User: An arginine juts from a helix of my target, with acidic and aromatic antibody side chains gathered around it. The target is a RelE/StbE family mRNA interferase toxin, listed from Nephila pilipes, and the binder is an antibody Fv.

Target: MVLALHFATKRVRQSLHDFPVRIQRKFEDSLSLLRIDPFAGKRLTGKLAGYWSMRVTHSCRILYTFDSETLCVHRMAYHKRAYQ

Starting Fv: VH: QVQLLESGGKLVKPGGSLRLSCAASGFNFIRSPMIWIRQAPGKGLEWISYIEPLGTYIIYADSLMGRFTISRDNAKNSLYLQMNSLRTEDTAVYYCAREHKPVDEDDDGDDYIEHWGQGTLVTVSS VL: DIVMTQSPLSLPVTPGEPASISCRSSQSLVDSDGDTVLEWYLQKPGQSPQLLIYLVSKRASGVPDRFSGSGSGTDFTLKISRVEAEDAGVYYCMQDLDEPRTFGGGTKVEIK

Here is the predicted structure of the unmutated complex.
């Protein structure tokens, strides 16, 4: 089952357009892979317990949650910012 | 074994339409971005279109915008190229191709065009 | 579009001798992560293209170590230390920094 895609806010959705086109493509590929298999990322611990992270590039991450029907994207950002 | 097998290439008159197919096997098709690339006879390679795993993000070469449509059917492991308003300069061998994605955090690799089909010849001539 | 310029167009080589192919891009191929996104492909006579090198210098699986890539920014080189008969074909560089991706015009390596 392919999960429905939601962004936590309009600002999160719009943030994709802040990246170069090549990086946007890589985010789009990663979002599709997460919709197919949300367990492909890493489960986070500590302050971010309950969230998951997926590597998009050396420096870019997706911060997300999911249930049986929906993938929710909370942040698309450079590694340092993704967790703050 | 990875296989990509294009079909549907034939002789078509200018202004005509043609649909190419690419049958994929031996890899996880739904997880792979797919690409069309063409090569005019005696000429170099030209990247023409890209589709991400779910078909929700698509890129075309600017020169082909509006005339060609890439699509995929993940249930059939198949990639398609619908070509409309064909011109003589569209005469080429058309290759489908699979893009490689790095597998994990420890992989310093990048995306590249990993597997190419044998190609199918489209000839656009009066 | 980023223009990729290859030289020479044709390169006849005696077996066992080195070969060197040049590729130049119309702009820097360094991306926001610091990677230089330049690849080399070989199309042997009558075959589909195959990957040789990605990220300027990384050899694809199964590619012999007589093939090496180098360069930075806008200037790139593919070297074959000792050319073998099976190396005949057309070599293409390709950039994946920006859309659309673009190939160089090709360098035909012929074995004398």
């Amino acid at each position: 089952m392919v999960l429905a895609l939601h962004f936590a806010t309009k600002r999160v959705r719009q943030s994709l357009h802040d990246f170069p086109v090549r990086i946007q493509r890589k985010f789009e590929d990663s979002l599709s892979l997460l919709r197919i298999d949300p367990f492909a990322g890493k489960r986070l611990t500590g302050k971010l317990a309950g969230y998951w992270s997926m590597r998009v590039t050396h420096s870019c991450r997706i911060l997300y949650t999911f249930d049986s029907e929906t993938l929710c994207v909370h942040r698309m950002a450079y590694h340092k910012r993704a967790y703050q | 074994q990875v296989q990509l097998l294009e079909s549907g290439g034939k002789l078509v008159k200018p202004g005509g339409s043609l649909r190419l197919s690419c049958a994929a096997s031996g890899f996880n098709f739904i997880r792979s971005p797919m690409i069309w690339i063409r090569q005019a006879p005696g000429k170099g390679l030209e990247w023409i279109s890209y589709i991400e795993p779910l078909g929700t993000y698509i890129i075309y070469a600017d020169s082909l915008m509006g005339r060609f449509t890439i699509s995929r059917d993940n249930a059939k492991n198949s990639l398609y190229l619908q070509m409309n308003s064909l011109r003589t300069e569209d005469t080429a061998v058309y290759y489908c191709a699979r893009e490689h994605k790095p597998v994990d955090e420890d992989d310093d690799g990048d995306d590249y065009i990993e597997h190419w089909g044998q190609g199918t010849l489209v000839t656009v001539s009066s | 579009d980023i223009v990729m310029t290859q030289s020479p167009l044709s390169l006849p080589v005696t077996p066992g001798e080195p070969a060197s192919i040049s590729c130049r891009s119309s702009q820097s191929l360094v991306d926001s992560d610091g990677d230089t996104v330049l690849e080399w492909y070989l199309q042997k006579p009558g075959q589909s293209p195959q990957l040789l090198i990605y990220l300027v210098s990384k050899r694809a699986s199964g590619v012999p170590d007589r093939f090496s890539g180098s360069g930075s920014g806008t200037d790139f080189t593919l070297k074959i230390s000792r050319v073998e008969a099976e190396d005949a074909g057309v070599y293409y560089c390709m950039q994946d920094l920006d859309e659309p991706r673009t190939f160089g015009g090709g360098t035909k390596v012929e074995i004398k």

How should I read this site?

Reply: That arginine is R25, numbering sequentially along each chain. Around it the target presents basic R22 and K26, acidic E28 and D29, then S32 and hydrophobic L33 and I36. Every structure and outcome here is computed, and none has been confirmed by experiment. Each variant is compared with the parent, the best design so far.

User: Light-chain D35 hydrogen-bonds to target H58. Is predicted binding worse or better with D35F?

Reply: Worse. The phenylalanine rests against H58 but cannot hydrogen-bond, and that trade may be the cost. The parent stays.

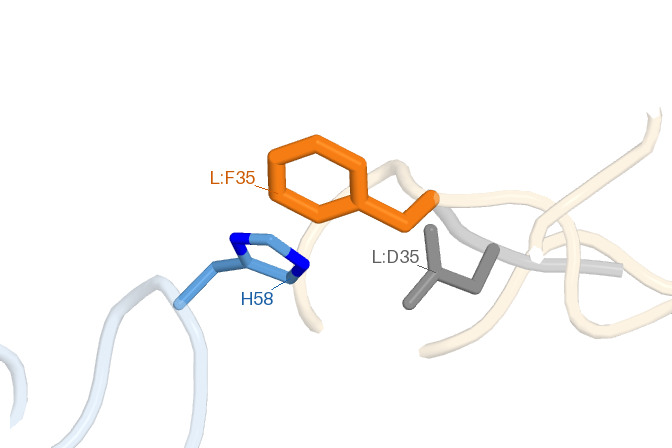
Light-chain D35F beside target H58, with the old side chain gray, the new one orange and the target's residues blue. These views use one predicted model apiece and draw its polar contacts as dashes; only those that persist from model to model count as bonds in the text.

User: Light-chain V37 lies against target R22. Classify the predicted effect of V37E on binding as increased, decreased or unchanged.

Reply: Decreased, so valine stays. The glutamate keeps the contact and adds a salt bridge to R22, so the contacts don't explain the loss. Possibly another acid is unwelcome where light-chain D31 and D96 already engage that arginine.

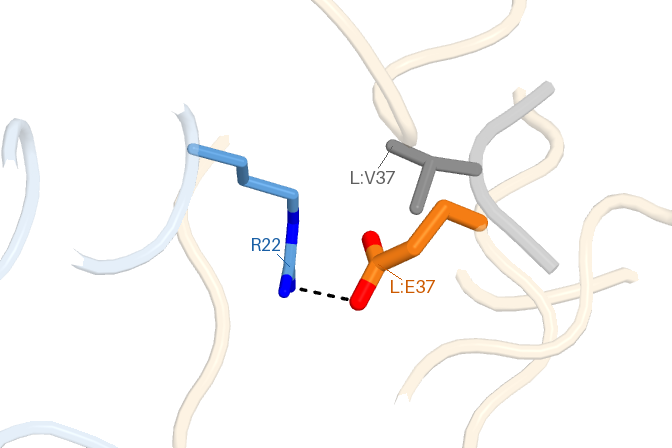
Light-chain V37E with target R22.

User: Heavy-chain E52 hydrogen-bonds to target S32. Would swapping the parent for the E52N variant improve our hit?

Reply: Yes, a predicted improvement, and it becomes the parent. Asparagine keeps the S32 bond and adds one to the backbone of target E28. A neutral amide probably suits the neighborhood of the target's acidic E28 and D29 better than a carboxylate.

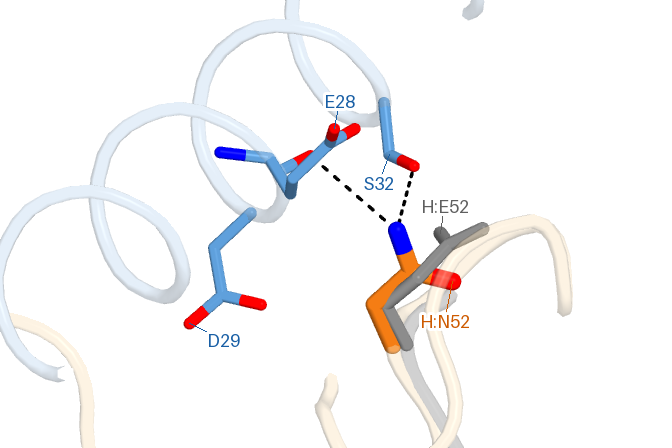
Heavy-chain E52N among target E28, D29 and S32.

User: Heavy-chain Y57 lies against target R25 and E28, while light-chain E99 touches target V21 and forms a salt bridge with R25. Do heavy-chain Y57F and light-chain E99H together strengthen the hold?

Reply: Yes, modelled binding strengthens, and both carry forward. F57 keeps the tyrosine's contacts and also reaches target Q24. H99 stays against V21 but gives up the salt bridge, so that charge pair appears dispensable. Neither substitution can be credited separately.

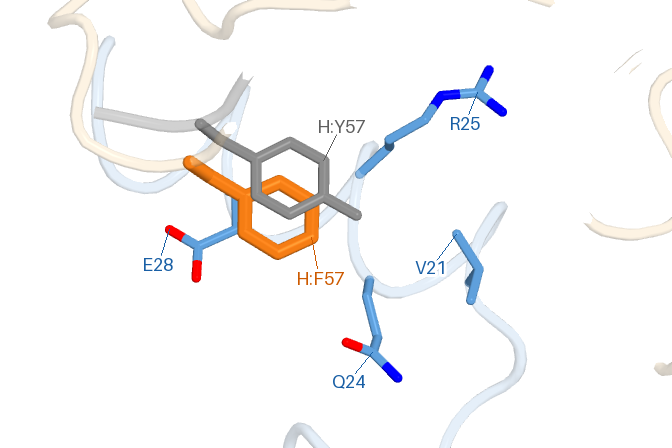
Heavy-chain Y57F, with target V21, Q24, R25 and E28 drawn.

User: Light-chain D33 hydrogen-bonds to target T57 and S59 and has a backbone hydrogen bond with H58. Is binding worse or better with D33S?

Reply: Neither; it is predicted to be about the same, and the parent stays. Serine keeps only the S59 bond, which suggests the others contribute little.

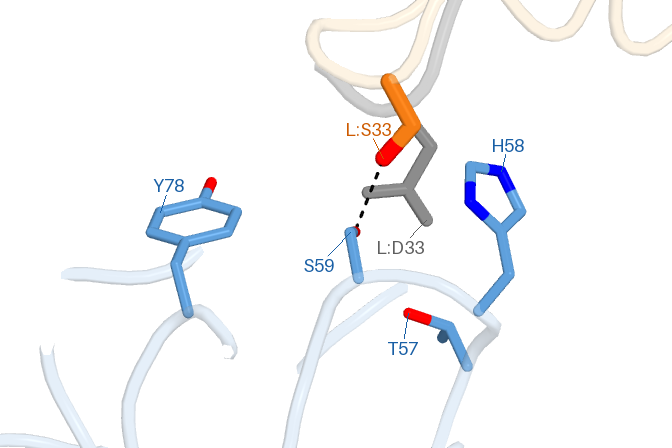
Light-chain D33S near target T57, H58, S59 and Y78.

User: Heavy-chain P33 sits against target D29. How would you classify the effect of P33V on binding?

Reply: Sharply decreased in the prediction. Valine still meets D29, but heavy-chain N52 loses its bond to target S32, and heavy-chain P53 loses contact with D29. Proline's compact, rigid ring may help seat the neighboring CDR-H2 loop, so it stays.

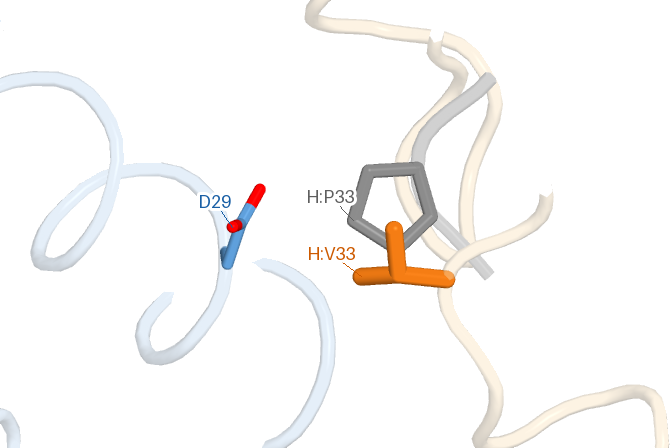
Heavy-chain P33V next to target D29.

User: Heavy-chain Y50 touches target R25 and D29 and hydrogen-bonds to the latter. Would moving to Y50M improve our hit?

Reply: No, it is a lateral change in the model, and tyrosine is kept. Methionine lies along R25 with no bond to D29. Covering the arginine may matter more here than the hydroxyl does.

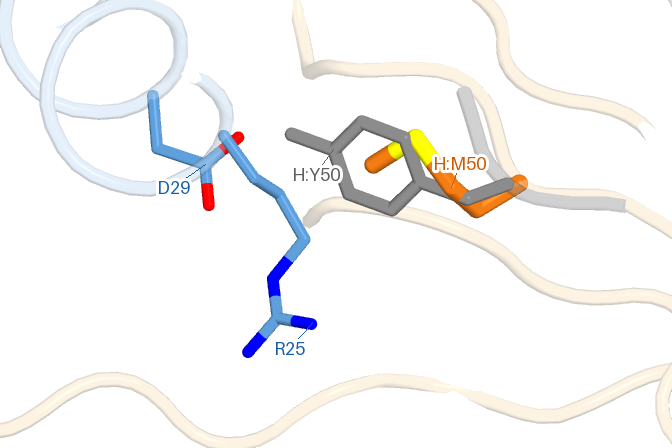
Heavy-chain Y50M with target R25 and D29.

User: Heavy-chain E99 forms a salt bridge with target R25. Does E99W strengthen the binder's grip?

Reply: No, predicted binding gets far weaker, and the parent stands. The variant yields no reliable bound arrangement, so there are no new contacts to read. A bulky indole may simply not fit at the base of CDR-H3.

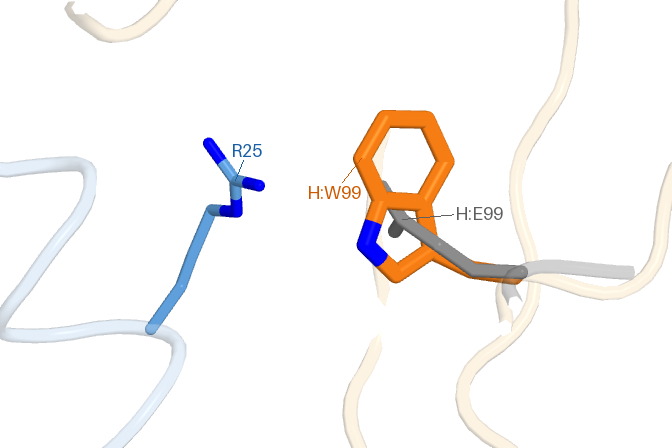
Heavy-chain E99W near target R25, with the variant laid onto the earlier design's pose.

User: Heavy-chain I58 has no steady target contact. Heavy-chain K101 forms a salt bridge with target D29 and lies near target K26, and light-chain D35 now only grazes target H58. Is binding worse or better with heavy-chain I58K and K101L plus light-chain D35H?

Reply: Better, as predicted, and this is the new parent. L101 lies against target D29 and L33, H35 rests on H58, and K58 makes no steady contact. Leucine plausibly gains hydrophobic contact while removing repulsion from K26, but no variant separates these substitutions.

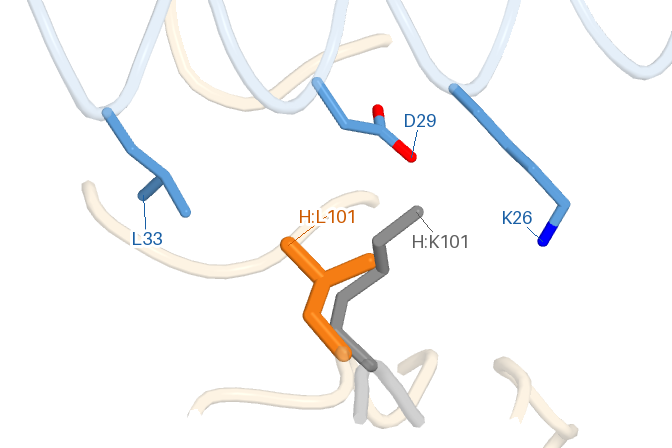
Heavy-chain K101L among target K26, D29 and L33.

User: Heavy-chain R31 lies across target L33 and I36. Light-chain D96 has a backbone hydrogen bond with target R22 and a salt bridge to R25, and light-chain H99 touches target V21. Classify the effect of heavy-chain R31L with light-chain D96T and H99D.

Reply: Predicted binding is greatly decreased, and none is kept. The complex cannot be placed with confidence. Removing an acidic partner of R25 is one possible cause, but the blame cannot be apportioned.

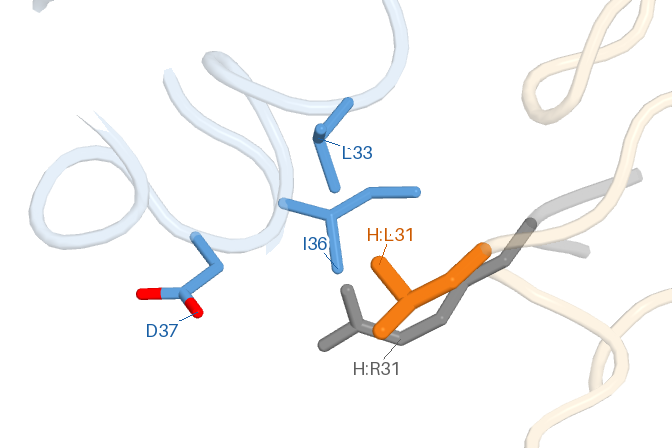
Heavy-chain R31L, with target L33, I36 and D37 drawn.

User: Heavy-chain L54 nestles among target V2, S32, R35 and I36, with a backbone hydrogen bond to S32. Heavy-chain D108 forms a salt bridge with target R55. Would swapping in L54Y and D108N improve our hit?

Reply: No, a large predicted setback, so the parent remains. Y54 keeps the same neighbors but loses the backbone bond, and N108 no longer holds the target. Heavy-chain R31 and L101 also slip off target L33. The larger ring may push the surfaces apart, though the lost salt bridge could matter too.

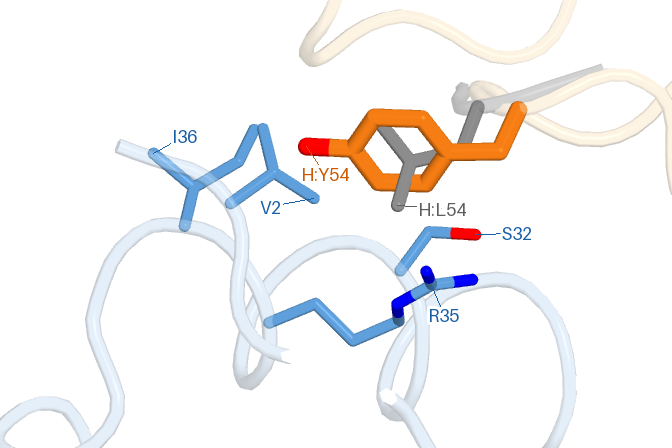
Heavy-chain L54Y among target V2, S32, R35 and I36.

User: Back to heavy-chain R31, across target L33 and I36. Does R31Y alone strengthen binding?

Reply: No, computed binding is much weaker, and arginine stays. Tyrosine touches the same residues, so the contacts offer little explanation. Arginine's flexibility, or its charge near target D37, might count, although their salt bridge is absent in this parent.

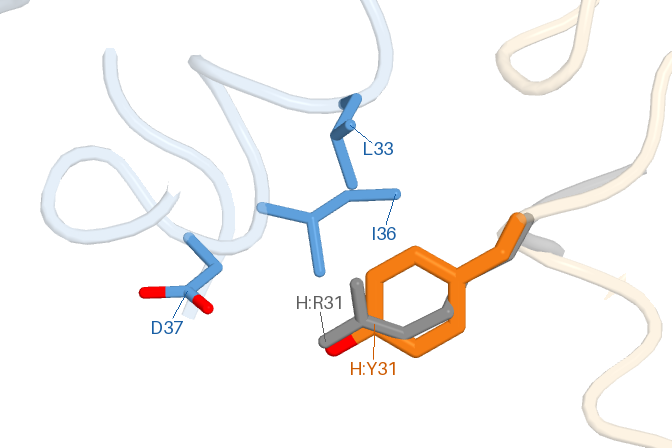
Heavy-chain R31Y beside target L33, I36 and D37.

User: Heavy-chain D111 forms salt bridges with target R25 and K26 but sits near target D29. Is binding worse or better with D111W?

Reply: Neither; the prediction is essentially unchanged, and aspartate is retained. Tryptophan lies against target K26, D29 and V56 and hydrogen-bonds to D29. Those contacts, with relief of the charge repulsion, may offset the lost salt bridges.

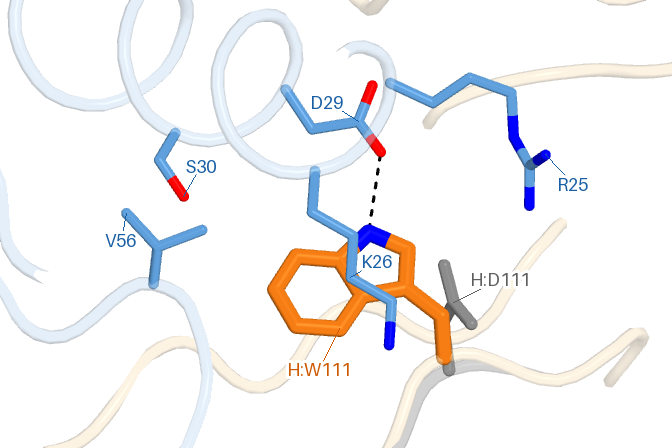
Heavy-chain D111W with target R25, K26, D29, S30 and V56.

User: Heavy-chain N52 touches target E28 and hydrogen-bonds to S32. Is binding increased, decreased or unchanged with N52E?

Reply: Greatly decreased in the model, so asparagine stays. Glutamate keeps the S32 bond but brings negative charge close to E28, and heavy-chain L54 loses its backbone bond to S32. Both directions of this substitution now point to repulsion as the likely problem.

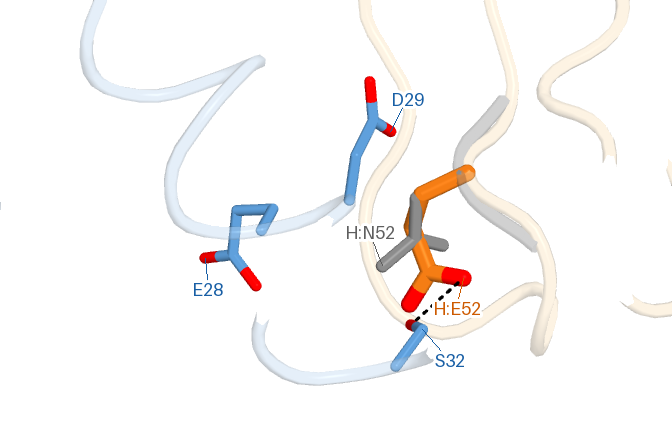
Heavy-chain N52E near target E28, D29 and S32.

User: Heavy-chain Y50 touches target R25 and bonds to D29, heavy-chain F57 covers target Q24, R25 and E28, and heavy-chain D110 pairs with target R22 and K26. Would a variant with Y50H, F57R and D110E improve our hit?

Reply: No, it is predicted to be a major setback and is dropped. H50 still meets R25 and bonds to D29, and E110 keeps the salt bridges. R57 touches Q24 and E28 but leaves R25. Replacing a ring beside that arginine with another positive charge is a plausible cause, though it isn't isolated.

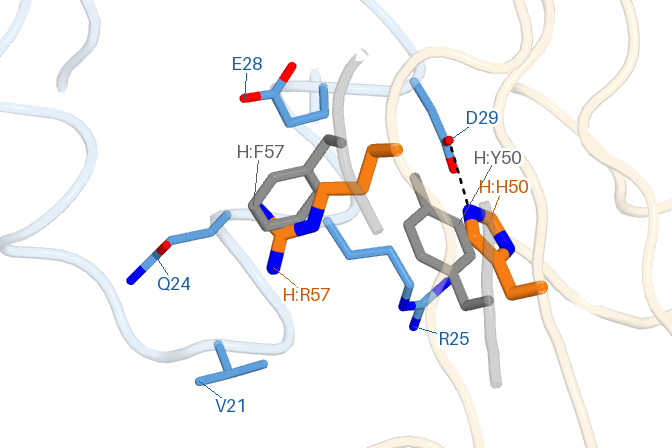
Heavy-chain F57R and Y50H, with target V21, Q24, R25, E28 and D29.

User: Heavy-chain P33 rests on target D29, heavy-chain Y50 meets target R25 and D29, and heavy-chain D107 just brushes target R55. Do P33S, Y50V and D107H strengthen the hold?

Reply: No, expected binding is far weaker, and the parent is unchanged. S33 hydrogen-bonds to D29, V50 scarcely reaches R25, and H107 only skims target R55 and H58. Losing the proline and uncovering R25 could each contribute.

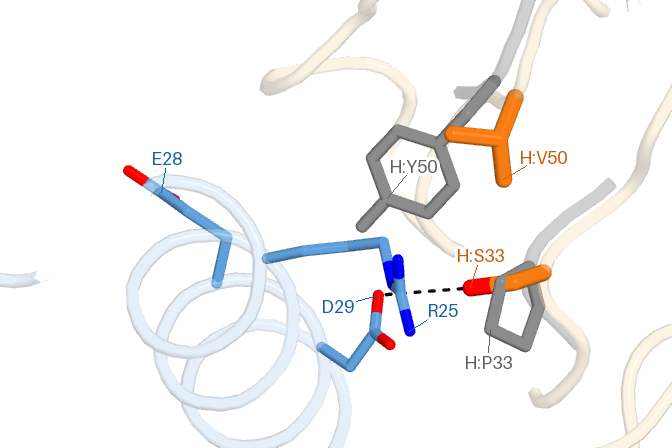
Heavy-chain Y50V and P33S near target R25, E28 and D29.

User: Again heavy-chain P33 is on target D29, heavy-chain L54 among target V2, S32, R35 and I36, and heavy-chain D107 at the edge of target R55. Is binding worse or better with P33V, L54W and D107R?

Reply: Far worse, by prediction. V33 hardly meets D29, W54 loses I36 and the backbone bond to S32, and R107 puts positive charge near R55. P33V is already very costly alone, so the part played by the others is uncertain. None carries forward.

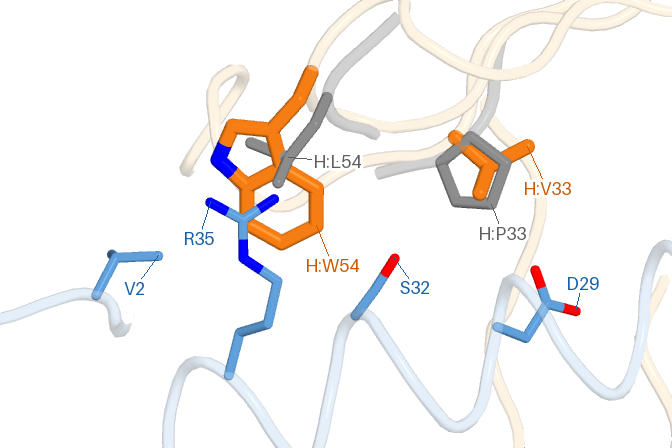
Heavy-chain L54W and P33V with target V2, D29, S32 and R35, the old binder laid onto the new pose.

User: Which design comes out best overall?

Reply: The one carrying heavy-chain E52N, Y57F, I58K and K101L with light-chain D35H and E99H. Its interface is confidently modelled, and it is predicted to bind far better than the start.

Final Fv: VH: QVQLLESGGKLVKPGGSLRLSCAASGFNFIRSPMIWIRQAPGKGLEWISYINPLGTFKIYADSLMGRFTISRDNAKNSLYLQMNSLRTEDTAVYYCAREHLPVDEDDDGDDYIEHWGQGTLVTVSS VL: DIVMTQSPLSLPVTPGEPASISCRSSQSLVDSDGHTVLEWYLQKPGQSPQLLIYLVSKRASGVPDRFSGSGSGTDFTLKISRVEAEDAGVYYCMQDLDHPRTFGGGTKVEIK

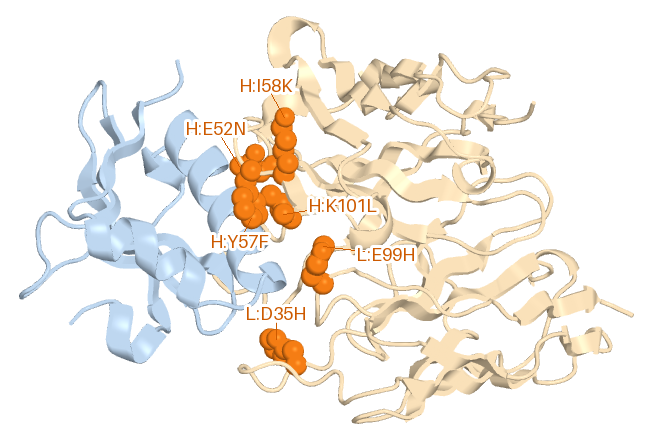
The whole final complex, with the target pale blue, the binder pale orange and side chains that differ from the start as orange spheres.

User: So what does this target want from a binder?

Reply: The predictions favor matching each part of the helical face that runs from target V21 to I36. Its basic R22, R25 and K26 are met by light-chain D31 and D96 and heavy-chain D110 and D111, though tryptophan can stand in for the last. R25 also appears to want cover, from phenylalanine at heavy-chain 57 and tyrosine or methionine at heavy-chain 50.

Near target E28, D29 and S32, the clearest preferences are neutral asparagine at heavy-chain 52 and proline at heavy-chain 33. Toward target L33 and I36, the favored set is heavy-chain R31, L54 and L101, although the leucines are never tested singly.

The predictions argue against glutamate at heavy-chain 52 or light-chain 37, and against aromatic replacements at heavy-chain 31 and 99, and perhaps 54. An added salt bridge or a larger side chain does not by itself improve predicted binding.